# Fitting a helical minibinder to UPF0310 protein F7R28_03565

The surface covered by this binder was built largely from loops. It included a glycine-rich loop with exposed backbone, a patch of serine and histidines, and a helical segment where aromatic side chains lay among arginines. It belongs to the UPF0310 protein F7R28_03565 from Betaproteobacteria.

Target sequence: MSRRNWIAVASAEHARRGCAEPLNGFMQVCHGKRAPLQRVSPGDLVAYYAPTQRMGGGDRLQKFVSLGIVQAGEPYVFDAGGGFTPFRRDVAYVAAEEASILPLLEQFDFVEDPQRWGYKFRFGLFDISDHDMRLIARAMRADLKALGLETGSRSSGTPAAQATGAASSRQASLIA

Starting minibinder, 63 residues: MLEEDIKELVEIMKKRGWSEEEIEKTLKRFKENVKKNEKNENAYHHLFIQFKEKAYYGPYYYR

Predicted starting complex, target first:
């Protein structure tokens, strides 16, 4: 119930390095700052959004490129060389296909205006609803069961009236 | 916004050890891309995010 979902932002080339060994992956956000990673807890889900293929790229990718589960441990320093010592957290990445953000924009809870959606990504790491993470995971063709997203309900704390048959999970929300 | 974002990029690149030639070259590319996308606020934010990432990582390491 307290699991959070995060969008992290990086170029695709950088994000793909974090998931190159999926079971021993990492996340690094906000140019290596520690404080954003302290907001993330073990068991949280992270999806990486890549505006471009390359750092400082003039290209346009606009895709989610990896999806994973934050692992136990605390943020730790990584010596990247050249005096750059970013903080990281360990992530176990799941099988997922890259997926465009564009078809999802009008469906996201976190997007208040689909025509003015880019500013929030400047924060580099922000949390999203279960509904939004399900949209991302489905678009990426990931296993929602493996991510703990399978129930479909994203409503309030109102107990679902038992989803009864194929008439479905939506009738659970009638109690709200 | 643009002027403040450029100042931030320059500050980062100087701290990360970029040469003045590479800073000038990078800023030229950033401004050219901003001009190409001047009517697209979302594209501007994406450009800034990506050039900021480059500023932090570009001179020494990609990881």
């Amino acid at each position: 119930m307290s699991r959070r979902n995060w969008i992290a932002v990086a170029s695709a080339e950088h994000a793909r390095r974090g998931c190159a060994e999926p079971l021993n992956g990492f996340m690094q956000v906000c140019h290596g700052k520690r404080a954003p990673l302290q907001r993330v807890s073990p068991g949280d889900l992270v999806a990486y959004y890549a505006p471009t293929q390359r750092m400082g790229g003039g290209d346009r990718l606009q895709k989610f490129v990896s999806l994973g589960i934050v692992q136990a441990g605390e943020p730790y320093v990584f010596d990247a060389g050249g005096g750059f010592t970013p903080f990281r957290r360990d992530v176990a990445y799941v099988a997922a296909e890259e997926a465009s953000i564009l078809p999802l924009l009008e469906q996201f809870d976190f997007v208040e205006d689909p025509q003015r959606w880019g500013y929030k990504f400047r924060f580099g790491l922000f949390d999203i609803s279960d509904h939004d993470m399900r949209l991302i995971a489905r678009a990426m063709r990931a296993d929602l069961k493996a991510l703990g997203l399978e129930t479909g309900s994203r409503s309030s704390g109102t107990p679902a009236a038992q989803a009864t048959g194929a008439a479905s999970s939506r009738q659970a929300s009638l109690i709200a | 916004m643009l002027e403040e974002d450029i100042k931030e990029l320059v500050e980062i690149m100087k701290k990360r050890g970029w040469s003045e030639e590479e800073i000038e070259k990078t800023l030229k590319r950033f401004k050219e891309n901003v001009k190409k996308n001047e009517k697209n606020e979302n594209a501007y934010h994406h450009l800034f995010i990506q050039f900021k990432e480059k500023a932090y990582y570009g001179p020494y390491y990609y990881r």

All structures and binding effects described here were predicted by computation, and none is an experimental result.

The binder's third helix supplied most of the starting interface. Its N42, H45, H46 and I49 lay along the target's Q115 to R122 stretch, its Q50 met the glycine-rich loop at target G56, and its E53 and Y57 reached target S11 and H14, respectively. Each round made one or two swaps in the running best, initially the starting design.

## Round 1

Y to Q at position 44, together with Y to F at position 61, ranked worse than the starting design. Binder Y44, on helix 3, had only grazed target R122, while Y61 in the binder's tail had rested on target A80. The variant could not be placed reliably, and those modest contacts did not reveal which swap was responsible.

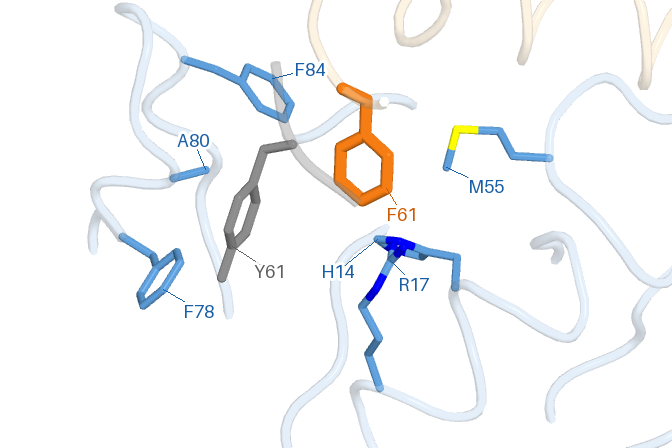
Y to F at position 61 near target A80 and F84, with the old side chain gray, the new one orange and target residues blue. These views use one predicted model apiece and draw its polar contacts as dashes; the text goes by what most predictions agree on, which may be fewer bonds.

## Round 2

Pairing N to G at position 42 with E to D at position 53 underperformed in silico. Binder N42 had hydrogen-bonded to the backbone of target Q115, W117 and G118, and binder E53 to the side chain and backbone of target S11. No dependable pose emerged. Glycine has no side chain and aspartate has less reach, so either swap could have loosened helix 3.

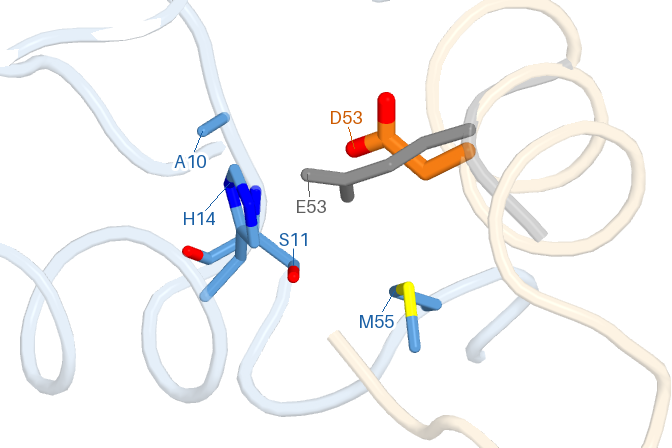
E to D at position 53, overlaid on the earlier pose beside target S11, H14 and M55.

## Round 3

With N to I at position 42 and H to I at position 46, the modelled interaction got weaker. Binder H46 had nestled among target Y49, P51, Q62 and W117, hydrogen-bonding to the tyrosine. The new placement was uncertain, but isoleucine's side chain cannot form hydrogen bonds, which plausibly mattered at both positions.

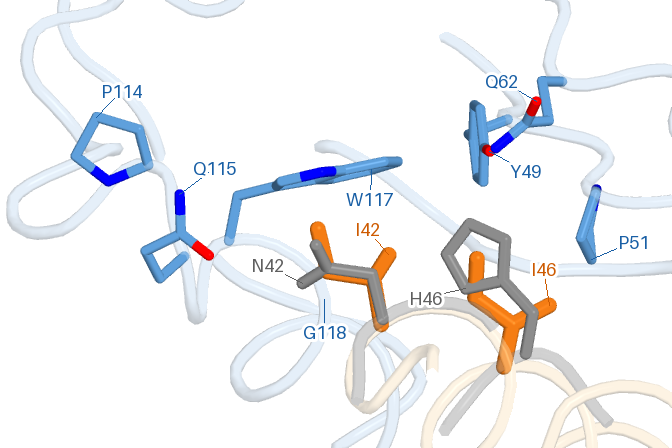
N to I at position 42 and H to I at position 46, with target Y49, Q62, Q115 and W117.

## Round 4

N to Y at position 37 and A to M at position 43 ranked far better, and the pair entered the running best. Both original residues had merely brushed target R60. Now Y37, on binder helix 2, hydrogen-bonded to the backbone of target G58, and M43, on binder helix 3, lay against target R60.

Binder H46 also gained a hydrogen bond to target Q62, and binder Y57 met target H31, although binder E53 lost its packing against target S11. The longer side chains probably bridged a gap, but their contributions could not be separated.

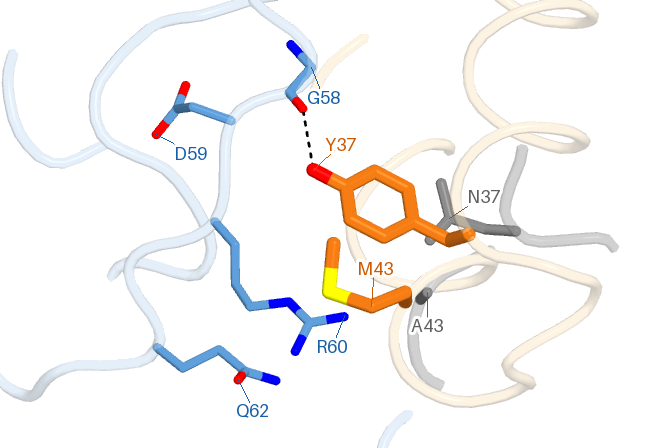
N to Y at position 37 and A to M at position 43, beside target G58, D59, R60 and Q62.

## Round 5

R to E at position 16 was predicted to be very harmful. Binder R16, on helix 1, had made only glancing contact with target F84 in the running best, and the variant had no trustworthy pose. That contact hardly explained so large a loss; the charge reversal may have disturbed the binder itself.

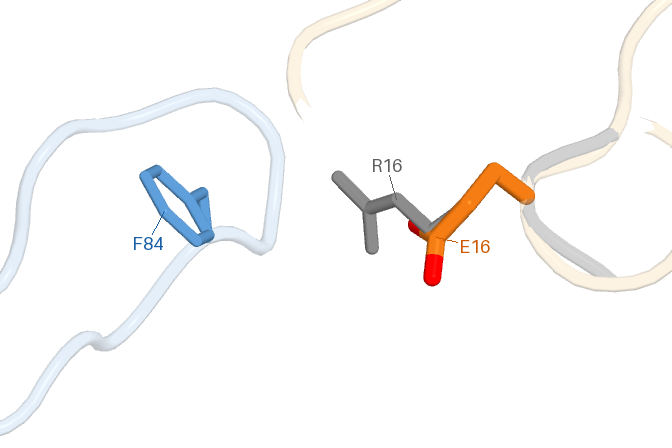
R to E at position 16, overlaid on the earlier pose near target F84.

## Round 6

The combination of K to R at position 52 and K to Y at position 54 outperformed the running best in silico and replaced it. Binder K52 had leaned on target H31, whereas the arginine hydrogen-bonded to the backbone of target R122. Binder Y54 kept the lysine's partners, target M55 and G56, and binder E53 settled back against target S11. The gain could have come from arginine's reach, from a broad ring covering the methionine, or from both.

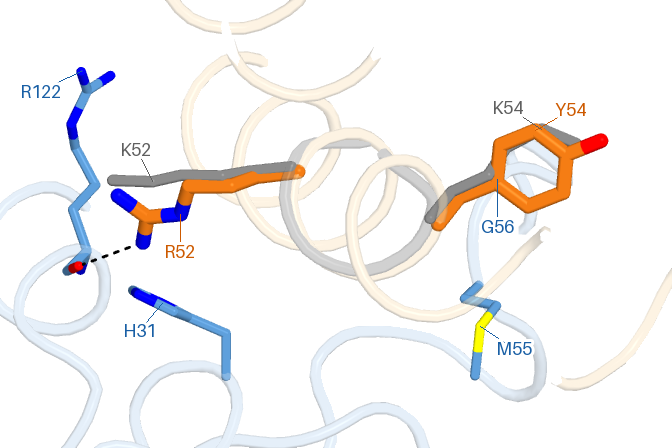
K to R at position 52 and K to Y at position 54, with target H31, M55, G56 and R122.

## Round 7

On its own, Q to S at position 50 was predicted to be helpful, and it was carried forward. The glutamine had hydrogen-bonded to the backbone of target G56, G57 and G58. Serine bonded instead to the backbone of target R54, G56 and G57, and added a hydrogen bond to target T52. A hydroxyl held close to the helix probably fitted this loop better than a long, flexible amide.

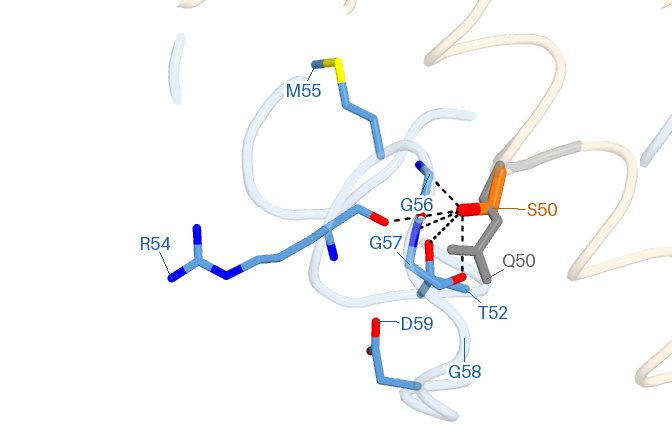
Q to S at position 50, against target T52 and the loop from R54 to D59.

## Round 8

The modelled interaction weakened with E to V at position 53. The glutamate had hydrogen-bonded to target S11 and H14, but valine kept only the contact with target M55. Binder Y57 also came away from target H14. This single swap suggested that nonpolar packing could not replace the carboxylate's hydrogen bonds.

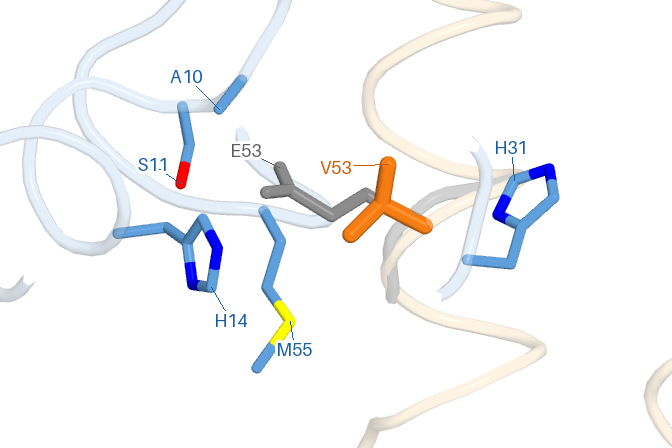
E to V at position 53, among target S11, H14, H31 and M55.

## Round 9

H to Y at position 45 ranked worse. Both rings lay against target G118, Y119 and R122, but only histidine hydrogen-bonded to that arginine. Losing this polar link may have outweighed a new contact between binder N42 and target R116.

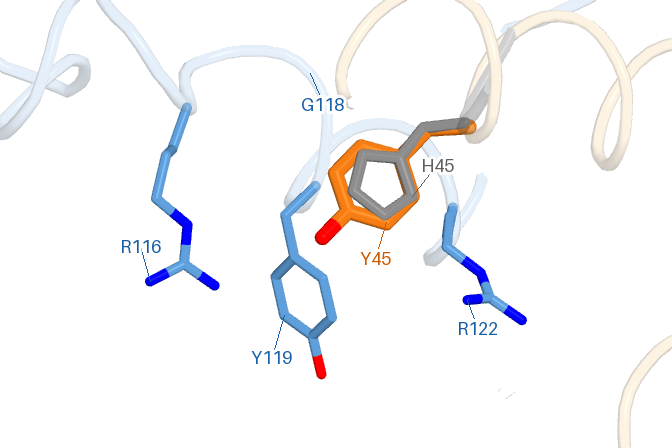
H to Y at position 45, beside target R116, G118, Y119 and R122.

## Round 10

A design carrying R to L at position 29 and I to Q at position 49 was expected to be a much weaker binder. Binder R29 had reached from helix 2 to hydrogen-bond with the backbone of target G56, and binder I49 had sat against target V9, F121 and R122. The prediction settled on no clear arrangement. One swap removed a hydrogen-bond donor and the other put an amide on a largely nonpolar patch, so either was a plausible cause.

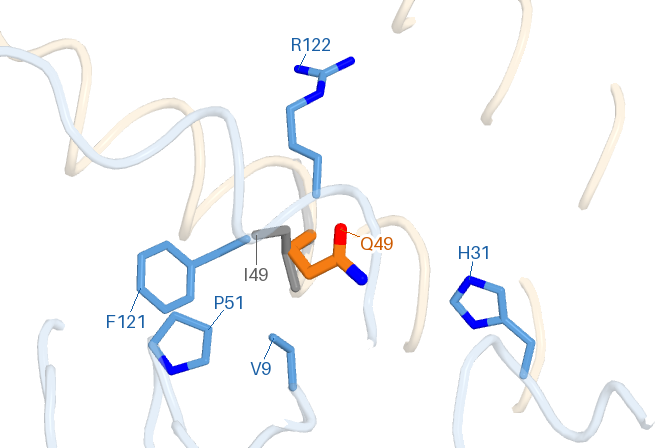
I to Q at position 49, overlaid on the earlier pose near target V9, F121 and R122.

## Round 11

H to D at position 45 with L to V at position 47 was predicted to be harmless but no improvement, so the running best stood. Aspartate formed salt bridges with target R116 and R122 and hydrogen-bonded to the backbone of target Y119. Valine nearly lost leucine's contact with target G58, and binder H46 lost its bond to target Q62. These and other shifts may have cancelled out.

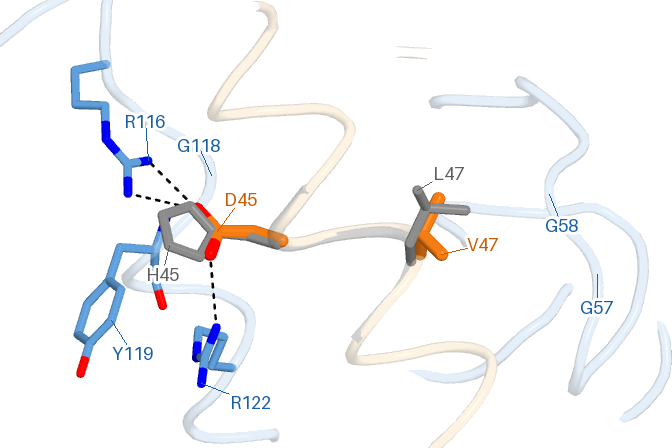
H to D at position 45 and L to V at position 47, with target G58, R116, Y119 and R122.

## Round 12

Together, S to Q at position 50 and F to L at position 51 underperformed in silico. Glutamine kept the hydrogen bond to target T52 but none of serine's bonds to the loop backbone. Leucine lost phenylalanine's contact with target G56, and binder R29 let go of that glycine too. A looser hold on the loop was the likely cost.

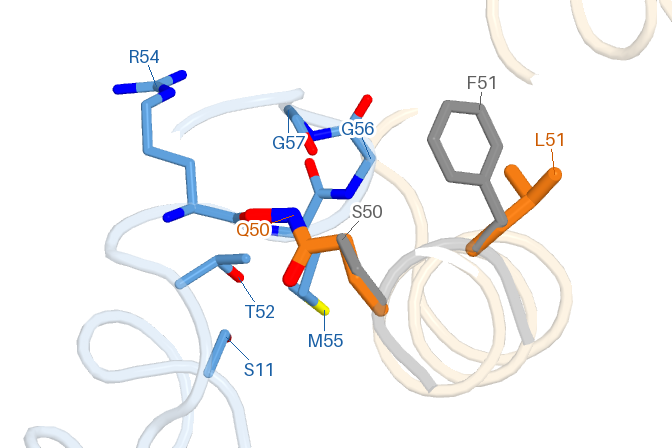
S to Q at position 50 and F to L at position 51, near target T52, R54, G56 and G57.

## Round 13

E to D at position 41 and Y to S at position 44 ranked about level with the running best and were not kept. The shorter acid preserved the salt bridge with target R116, while serine gave up only a faint contact with target R122. Neither position appeared to need its original length.

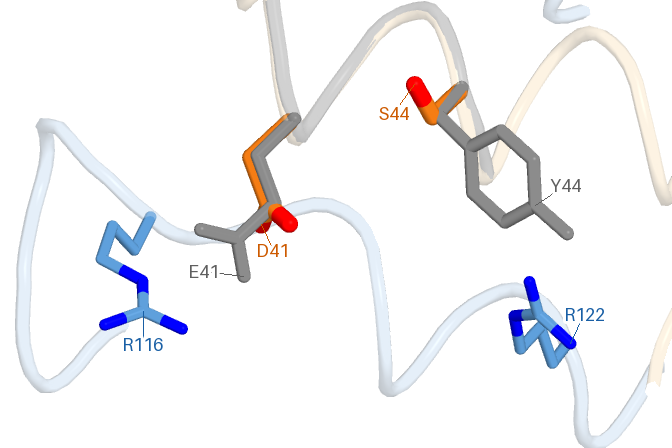
E to D at position 41 and Y to S at position 44, with target R116 and R122.

## Round 14

After E to R at position 53 and Y to R at position 54, the modelled interaction became far weaker. The glutamate had bonded to target S11 and H14, and the tyrosine had covered target M55 and G56. The arginines could not be located with confidence. Replacing a hydrogen-bond acceptor with a bulky cation at position 53 was a reasonable suspect, given round 8, though the second swap may have contributed.

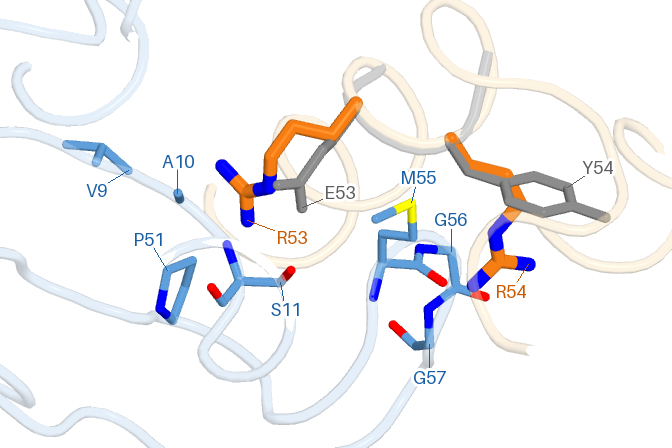
E to R at position 53 and Y to R at position 54, overlaid on the earlier pose near target S11, M55 and G56.

## Round 15

The ranking hardly moved with L to Q at position 47 and Y to L at position 57, and neither was adopted. Glutamine stayed against target G58 and added a hydrogen bond to the backbone of target D59. Leucine still touched target H14, M55 and F84 but lacked tyrosine's bonds to target Q28 and G32. Elsewhere, some hydrogen bonds gave way, including that from binder E53 to target H14, while new packing appeared. Either the lost bonds were dispensable or the gains offset them.

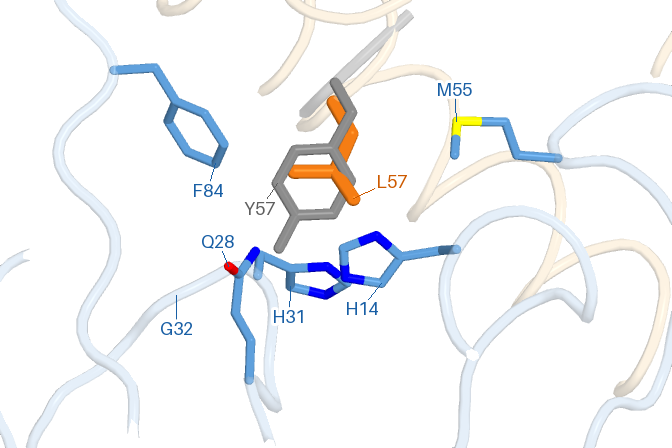
Y to L at position 57, among target H14, Q28, G32, M55 and F84.

## Round 16

M to I at position 43 plus S to Q at position 50 was predicted to be harmful. Isoleucine still met target R60, and glutamine bonded along the target backbone from G56 to D59. However, serine's bonds to target T52 and R54 disappeared, binder H46 lost its bond to target Q62, and binder L47 left target G58. The poorer fit of glutamine inferred in round 7 could explain this, although the branched isoleucine could share the blame.

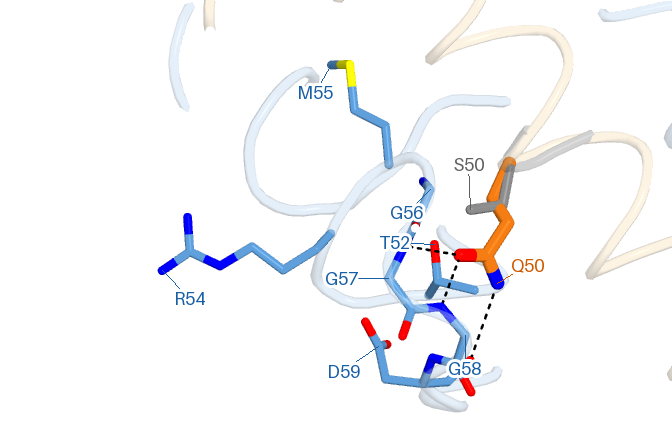
S to Q at position 50, beside target T52 and the loop from R54 to D59.

## Round 17

R to E at position 29 with H to E at position 45 ranked far worse. The binder shifted on the target: its residue 29 left the backbone of target G56 for a salt bridge with target R122, while its residue 45 lost all steady contact. Binder E53 also parted from target H14. The new salt bridge apparently could not make up for a displaced interface.

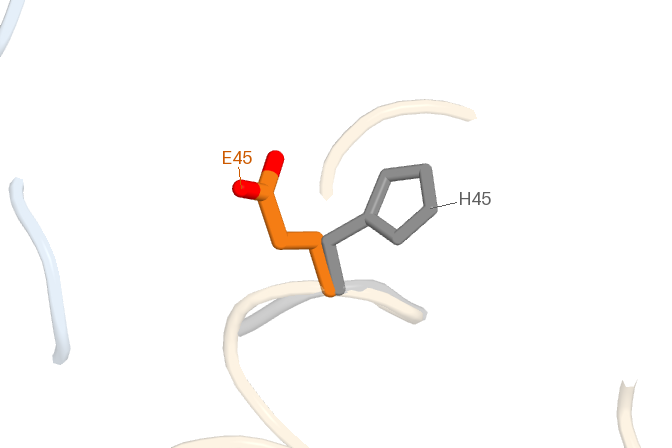
H to E at position 45, with the old binder overlaid on the new pose and no target residue near enough to draw.

## The resulting design

The overall best was the design from round 7, which ranked far better than the start and had a confidently predicted interface. It carried N to Y at position 37, A to M at position 43, Q to S at position 50, K to R at position 52 and K to Y at position 54.

Final sequence: MLEEDIKELVEIMKKRGWSEEEIEKTLKRFKENVKKYEKNENMYHHLFISFREYAYYGPYYYR

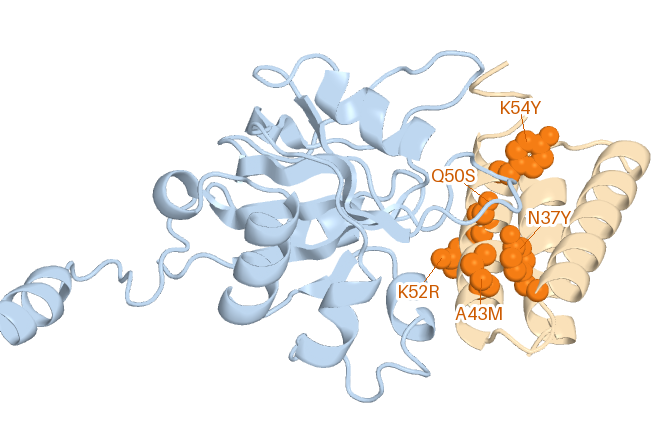
The whole final complex, with the target pale blue, the binder pale orange and side chains that differ from the start as orange spheres.

## What this target wants from a binder

The predictions favored a helix with polar side chains of well-matched length. Single swaps gave the clearest evidence: a small hydroxyl at position 50 for the target's glycine-rich loop, glutamate at 53 for target S11 and H14, and histidine over tyrosine at 45 beside target R122. Aspartate at 45 was tolerated as part of a pair.

Paired swaps pointed, less certainly, to hydrogen-bonding side chains at binder positions 29, 42 and 46, and to nonpolar isoleucine and phenylalanine at 49 and 51. They also favored tyrosine at 37 with methionine at 43, near target G58 and R60, and arginine at 52 with tyrosine at 54, near target R122 and M55. Binder positions 41, 44, 47 and 57 accepted some variation.

The predictions disfavored replacing the binder's polar anchors with branched hydrophobic residues or returning to glutamine at 50. Every design that reversed a charge, at binder R16, R29 or E53, ranked far worse, so the target's many arginines were no general argument for adding acids.